Q: How can a nanobody grip a helical surface made largely of leucines, alanines and uncharged polar side chains, with little to offer a salt bridge?

A: That is the problem posed by this site on FlgB, a flagellar basal body rod protein from Acidimicrobiaceae. All structures and outcomes here are computed rather than measured.

Q: Here are the sequences, each numbered sequentially, without an antibody numbering scheme.

Target: MGSTSIQALQFALDGLTAQQHAIANNLANVNTPGFQATNVSFQSSLSNALANGGTASATLSPSTNPESLDGNNVSTGNQLVRLQNNALAYQAVSDQLTTQFKILSGSMGGQF

Starting nanobody: EVQLVESGGGLVQAGGSLRLSCVASGIIILIIKMAWYRQPPGNERDWVATILFFETEYADSVKGRFTVSRDNAKNTLYLQMNSLEPEDTATYYCWDDNNKIWGQGTLVTVSS

Does N98A, in the binder's CDR3, strengthen binding?

A: Yes, stronger binding is predicted, making this variant the incumbent. N98 rests against target A51, whereas alanine only grazes S47 and A51, and binder I31 gains target L9. Removing a polar amide may let the binder settle better against the helices.

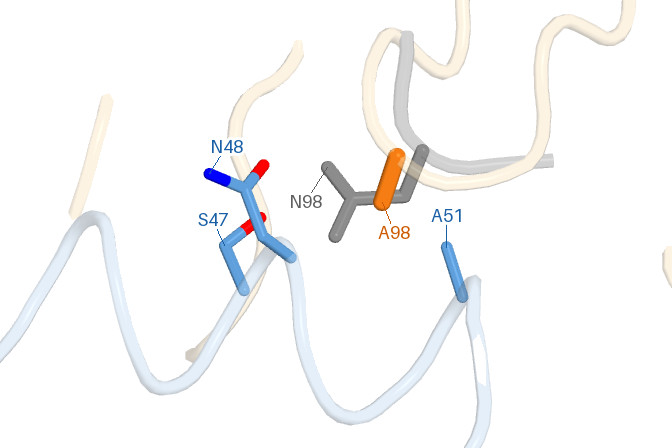
N98A near target S47, N48 and A51, with the old side chain gray, the new orange and the target blue. These views use one predicted model apiece and draw its polar contacts as dashes; the discussion ignores those that don't recur across predictions.

Q: How does I31L+L52Y+N99Q rank against the incumbent?

A: Far below it in the predictions. In CDR1, L31 keeps target L9 and trades L50 for A8 and L46. In CDR2, Y52 still meets target Q43, while CDR3's Q99 brushes L50 and A51. Binder K33 loses its backbone hydrogen bond to target S47, suggesting a shifted fit, but no single substitution can be blamed.

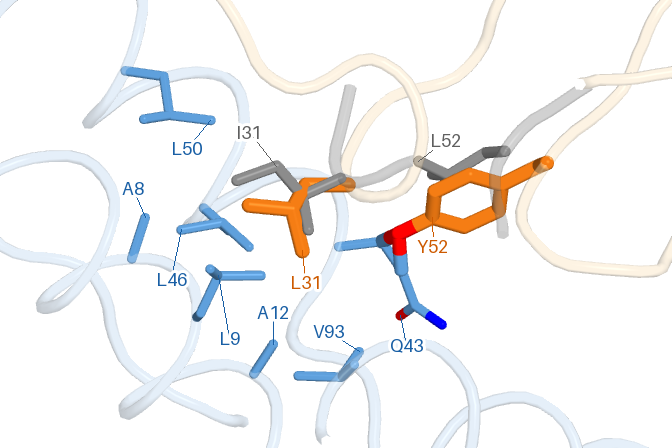
I31L and L52Y with target L9, Q43, L46 and L50.

Q: Verdict on I28L, in CDR1?

A: Predicted neutral, so I28 stays. Leucine keeps target Q100 and swaps Q96 for L9, which binder I31 relinquishes. These similar hydrophobic side chains seem merely to redistribute the packing.

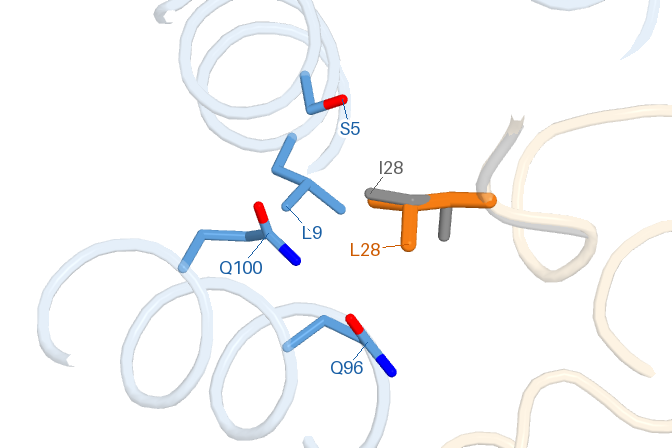
I28L with target S5, L9, Q96 and Q100.

Q: Does G26I, also in CDR1, improve binding?

A: No, predicted binding weakens sharply, and no reliable pose emerges. G26 only skims target M1, so contacts explain little. A bulky, branched residue may distort the loop where glycine allows it to bend.

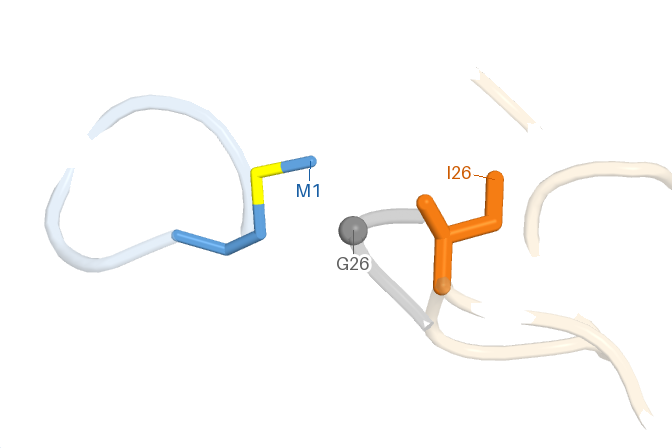
G26I beside target M1.

Q: Where does I31V+F53I+F54R stand?

A: Far below the incumbent, with no dependable predicted pose. Binder I31 covers target L9 and L50, while in CDR2, F53 meets Q43 and A89, and F54 lies across N85, L88, A89 and A92. Shrinking two hydrophobic residues and adding a charge plausibly undermines this packing, though their effects cannot be separated.

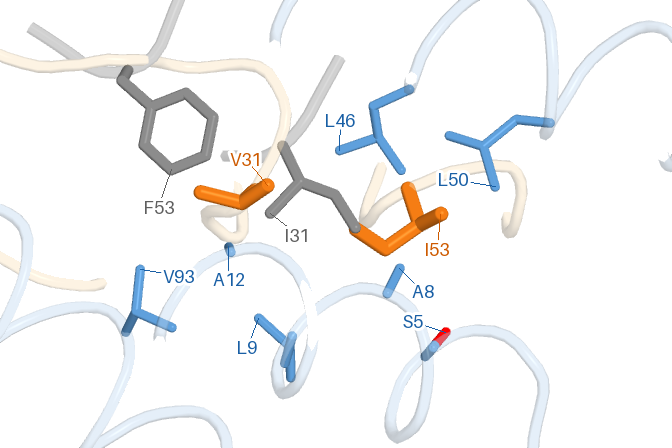
I31V and F53I with target L9, A12, L46 and L50.

Q: Verdict on A98D?

A: Detrimental, the predictions say. Aspartate loses alanine's light touch on target S47 and A51. Binder I31 moves from target L50 to A8, and the K33 hydrogen bond disappears. With no positive partner among those target residues, a carboxylate may be costly to bring close.

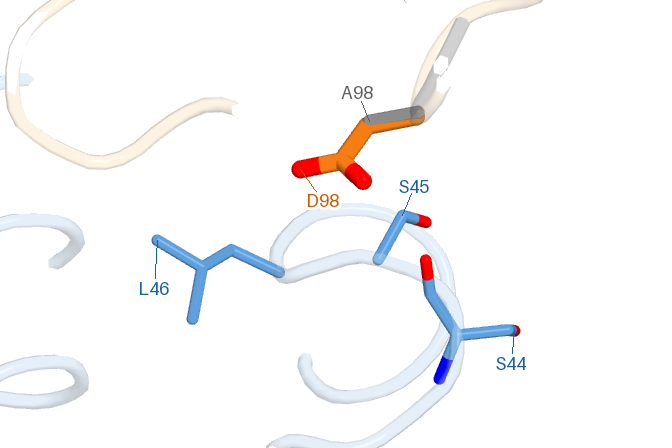
A98D near target S44, S45 and L46, with the old binder laid onto the new pose.

Q: Does G26L+L30I+I32V, all in CDR1, bind more strongly?

A: No, weaker binding is expected. L26 still skims target M1, I30 keeps A92 but loses V93, and V32 brushes S47 but no longer L50. Thinner hydrophobic coverage could explain the loss, as could bulk at position 26.

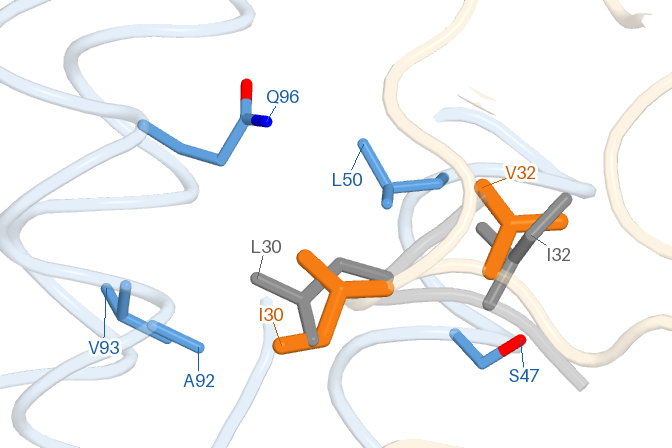
L30I and I32V with target S47, L50, A92, V93 and Q96.

Q: How does F54W compare?

A: It is modelled far below the incumbent. Tryptophan keeps target L88, A89 and A92 but loses N85. That seems a small change for so large a drop; perhaps the wider double ring sits poorly on this helix.

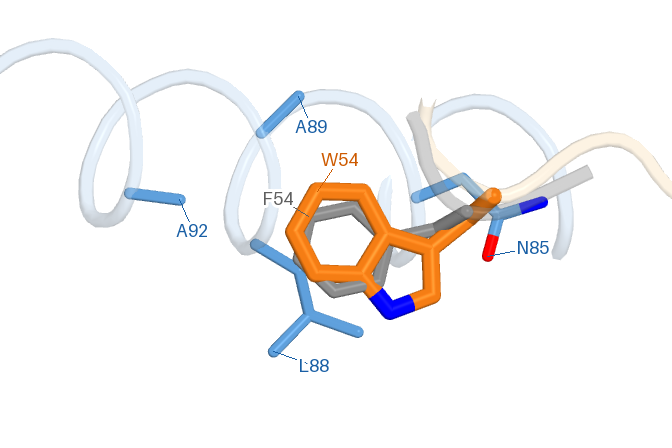
F54W against target N85, L88, A89 and A92.

Q: Verdict on G26M+F54L+N99D?

A: Detrimental in the model. L54 holds target N85, L88 and A89 but no longer reaches A92. M26 and D99 lose their predecessors' faint contacts with target M1 and A51. A flat ring may span the helix better than leucine, but any of the three could contribute.

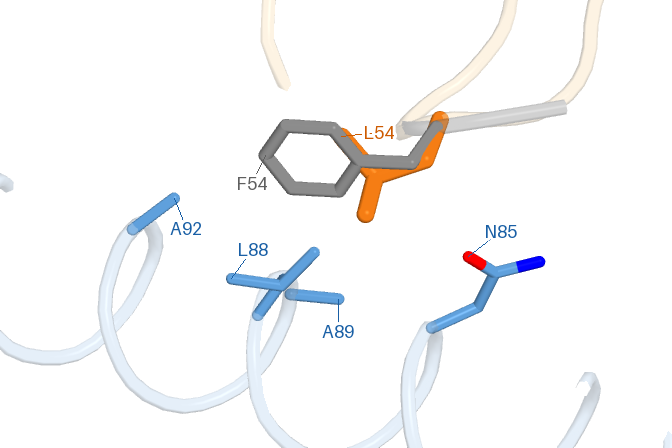
F54L against target N85, L88, A89 and A92.

Q: Does I31L alone strengthen binding?

A: Yes, binding is predicted to improve, and this becomes the incumbent. Leucine covers the same target L9 and L50, while binder I32 now packs against target L50 and binder N99 against A51. Moving the side chain's branch outward apparently seats the neighbours better. The earlier loss with I31L therefore probably involves L52Y or N99Q.

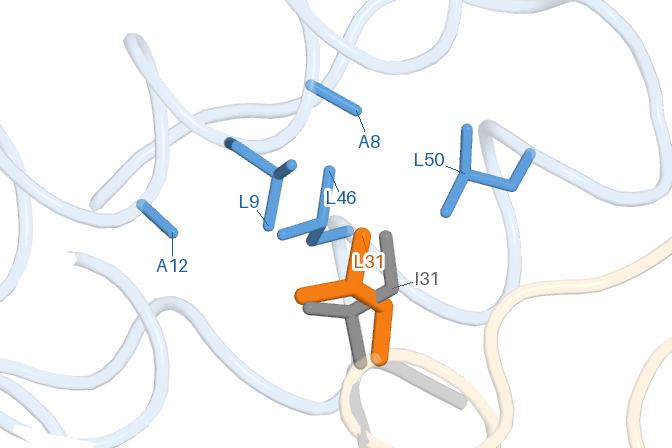
I31L among target A8, L9, A12, L46 and L50.

Q: How does L31G+F53L+E57D rank?

A: Far below the incumbent, without a trustworthy predicted pose. Glycine removes the side chain covering target L9 and L50, and leucine replaces the ring against F42, Q43 and A89. E57, in CDR2, has no lasting target contact, so lost hydrophobic packing is the likelier cause.

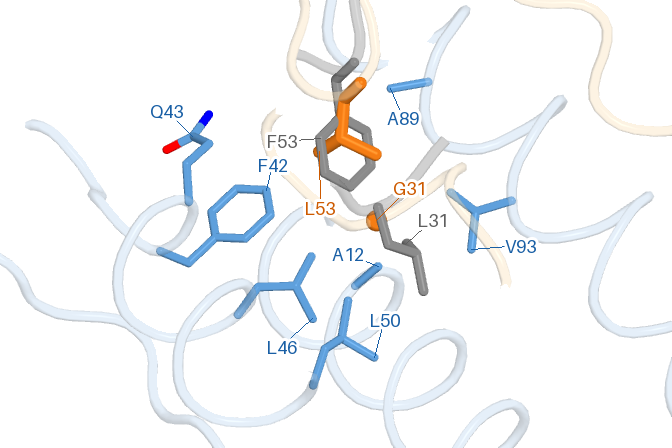
F53L and L31G with target F42, Q43, L50 and A89.

Q: Verdict on L31R?

A: Predicted to be severely detrimental, with no convincing pose. Arginine would put a charge where leucine nestles against target L9 and L50, and such surroundings probably cannot repay the cost of stripping away its water.

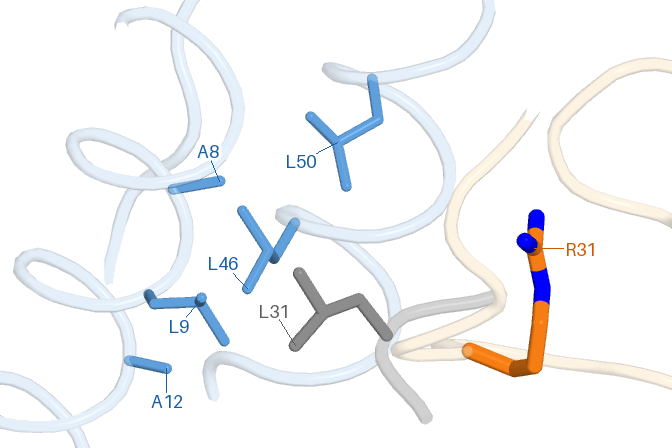
L31R near target L9, L46 and L50, with the variant laid onto the earlier design's pose.

Q: Does G26A improve binding?

A: No; predicted binding matches the incumbent, which keeps G26. Glycine makes no persistent contact here, and alanine just grazes target M1. The loop seems to accept a methyl group where it rejects isoleucine.

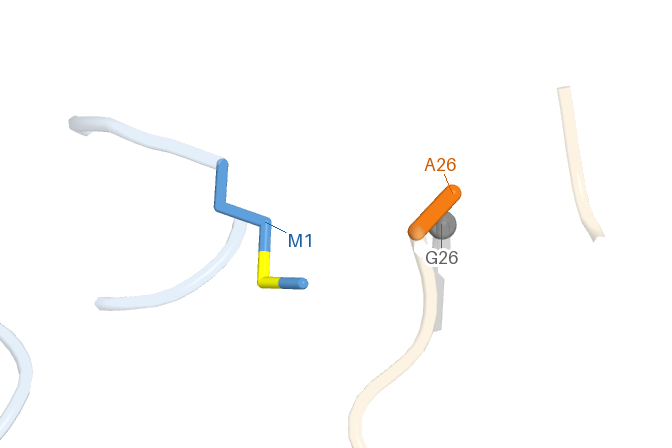
G26A beside target M1.

Q: Where does L30G+L52V+F53Y fall?

A: Far below the incumbent, and the predicted pose is unreliable. The variant deletes the side chain on target A92 and V93, shortens the one on Q43 and S44, and adds a hydroxyl to the ring near F42 and A89. Any of these could disrupt packing.

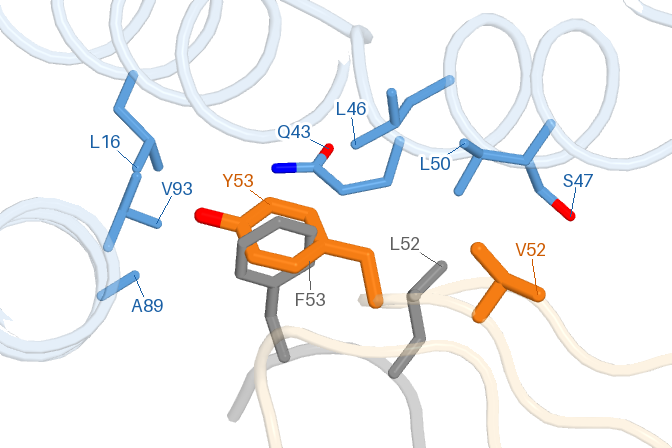
F53Y and L52V with target Q43, L46, A89 and V93.

Q: Verdict on I32L+L52Y+E55I?

A: Strongly detrimental by prediction, again without a credible pose. The substitutions reshape the contact with target L50, enlarge the residue on Q43 and S44, and remove CDR2's E55 hydrogen bond to target N85. L52Y now features in two large losses, which is suggestive but does not isolate it.

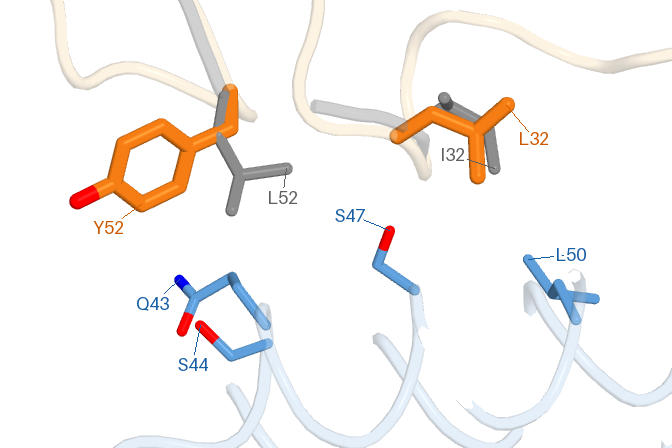
L52Y and I32L with target Q43, S44, S47 and L50.

Q: Does L52I bring stronger binding?

A: No, computed binding weakens. Isoleucine keeps target Q43 but loses S44. Since the two side chains are isomers, shape is the likely reason: branching next to the backbone seems to suit this spot less well.

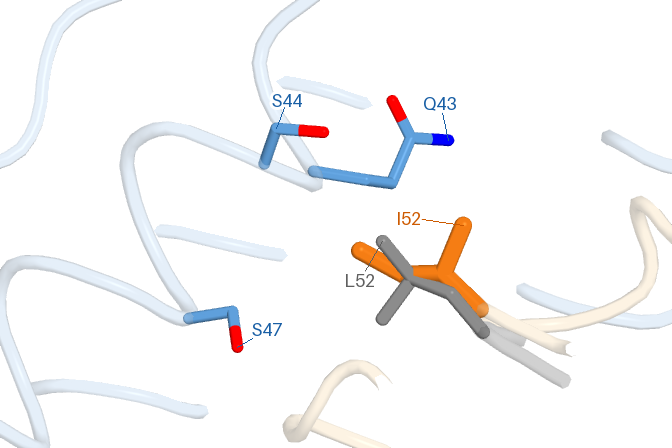
L52I against target Q43, S44 and S47.

Q: How does G26A+F54Y+T56I rank?

A: Above the incumbent in the predictions, so it takes over. Y54 retains all of phenylalanine's partners, target N85, L88, A89 and A92, while neither A26 nor CDR2's I56 steadily touches the target. G26A alone is neutral, which hints at F54Y or T56I, but the contacts do not explain the gain.

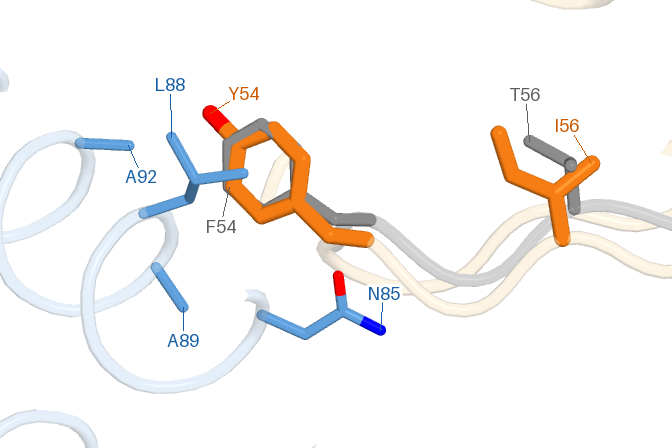
F54Y and T56I with target N85, L88, A89 and A92.

Q: Which design is best overall?

A: That last variant, G26A+I31L+F54Y+T56I+N98A relative to the start. It is predicted to bind far better than the starting nanobody, with a confidently modelled interface.

Final nanobody: EVQLVESGGGLVQAGGSLRLSCVASAIIILLIKMAWYRQPPGNERDWVATILFYEIEYADSVKGRFTVSRDNAKNTLYLQMNSLEPEDTATYYCWDDANKIWGQGTLVTVSS

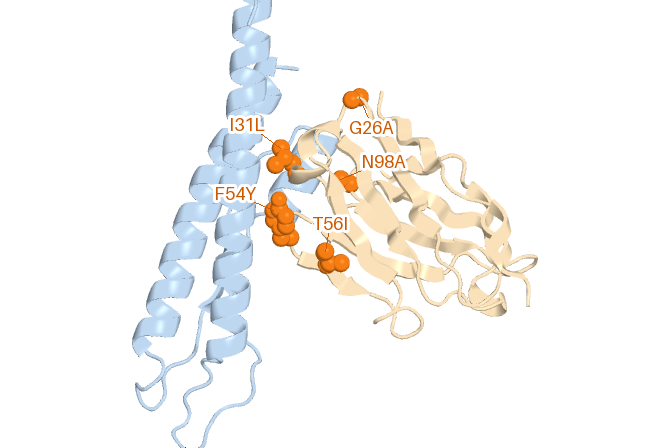
The final complex, with the target pale blue, the binder pale orange and side chains that differ from the start as orange spheres.

Q: What does this target want from a binder?

A: The predictions favor closely fitted hydrophobic side chains in CDR1 and CDR2. That means leucine at binder position 31 against target L9 and L50, leucine at 52 against Q43 and S44, and a single aromatic ring at 54 across N85, L88, A89 and A92. Binder L30, I32 and F53 add packing, though they are only ever changed in combinations, and position 28 accepts isoleucine or leucine. Hydrogen bonds link binder E55 to target N85 and, through backbone atoms, binder K33 to S47 and framework N72 to Q96.

The predictions also favor small residues at binder positions 26 and 98. They argue against charge at 31 or 98, bulk at 26, isoleucine at 52 and tryptophan at 54.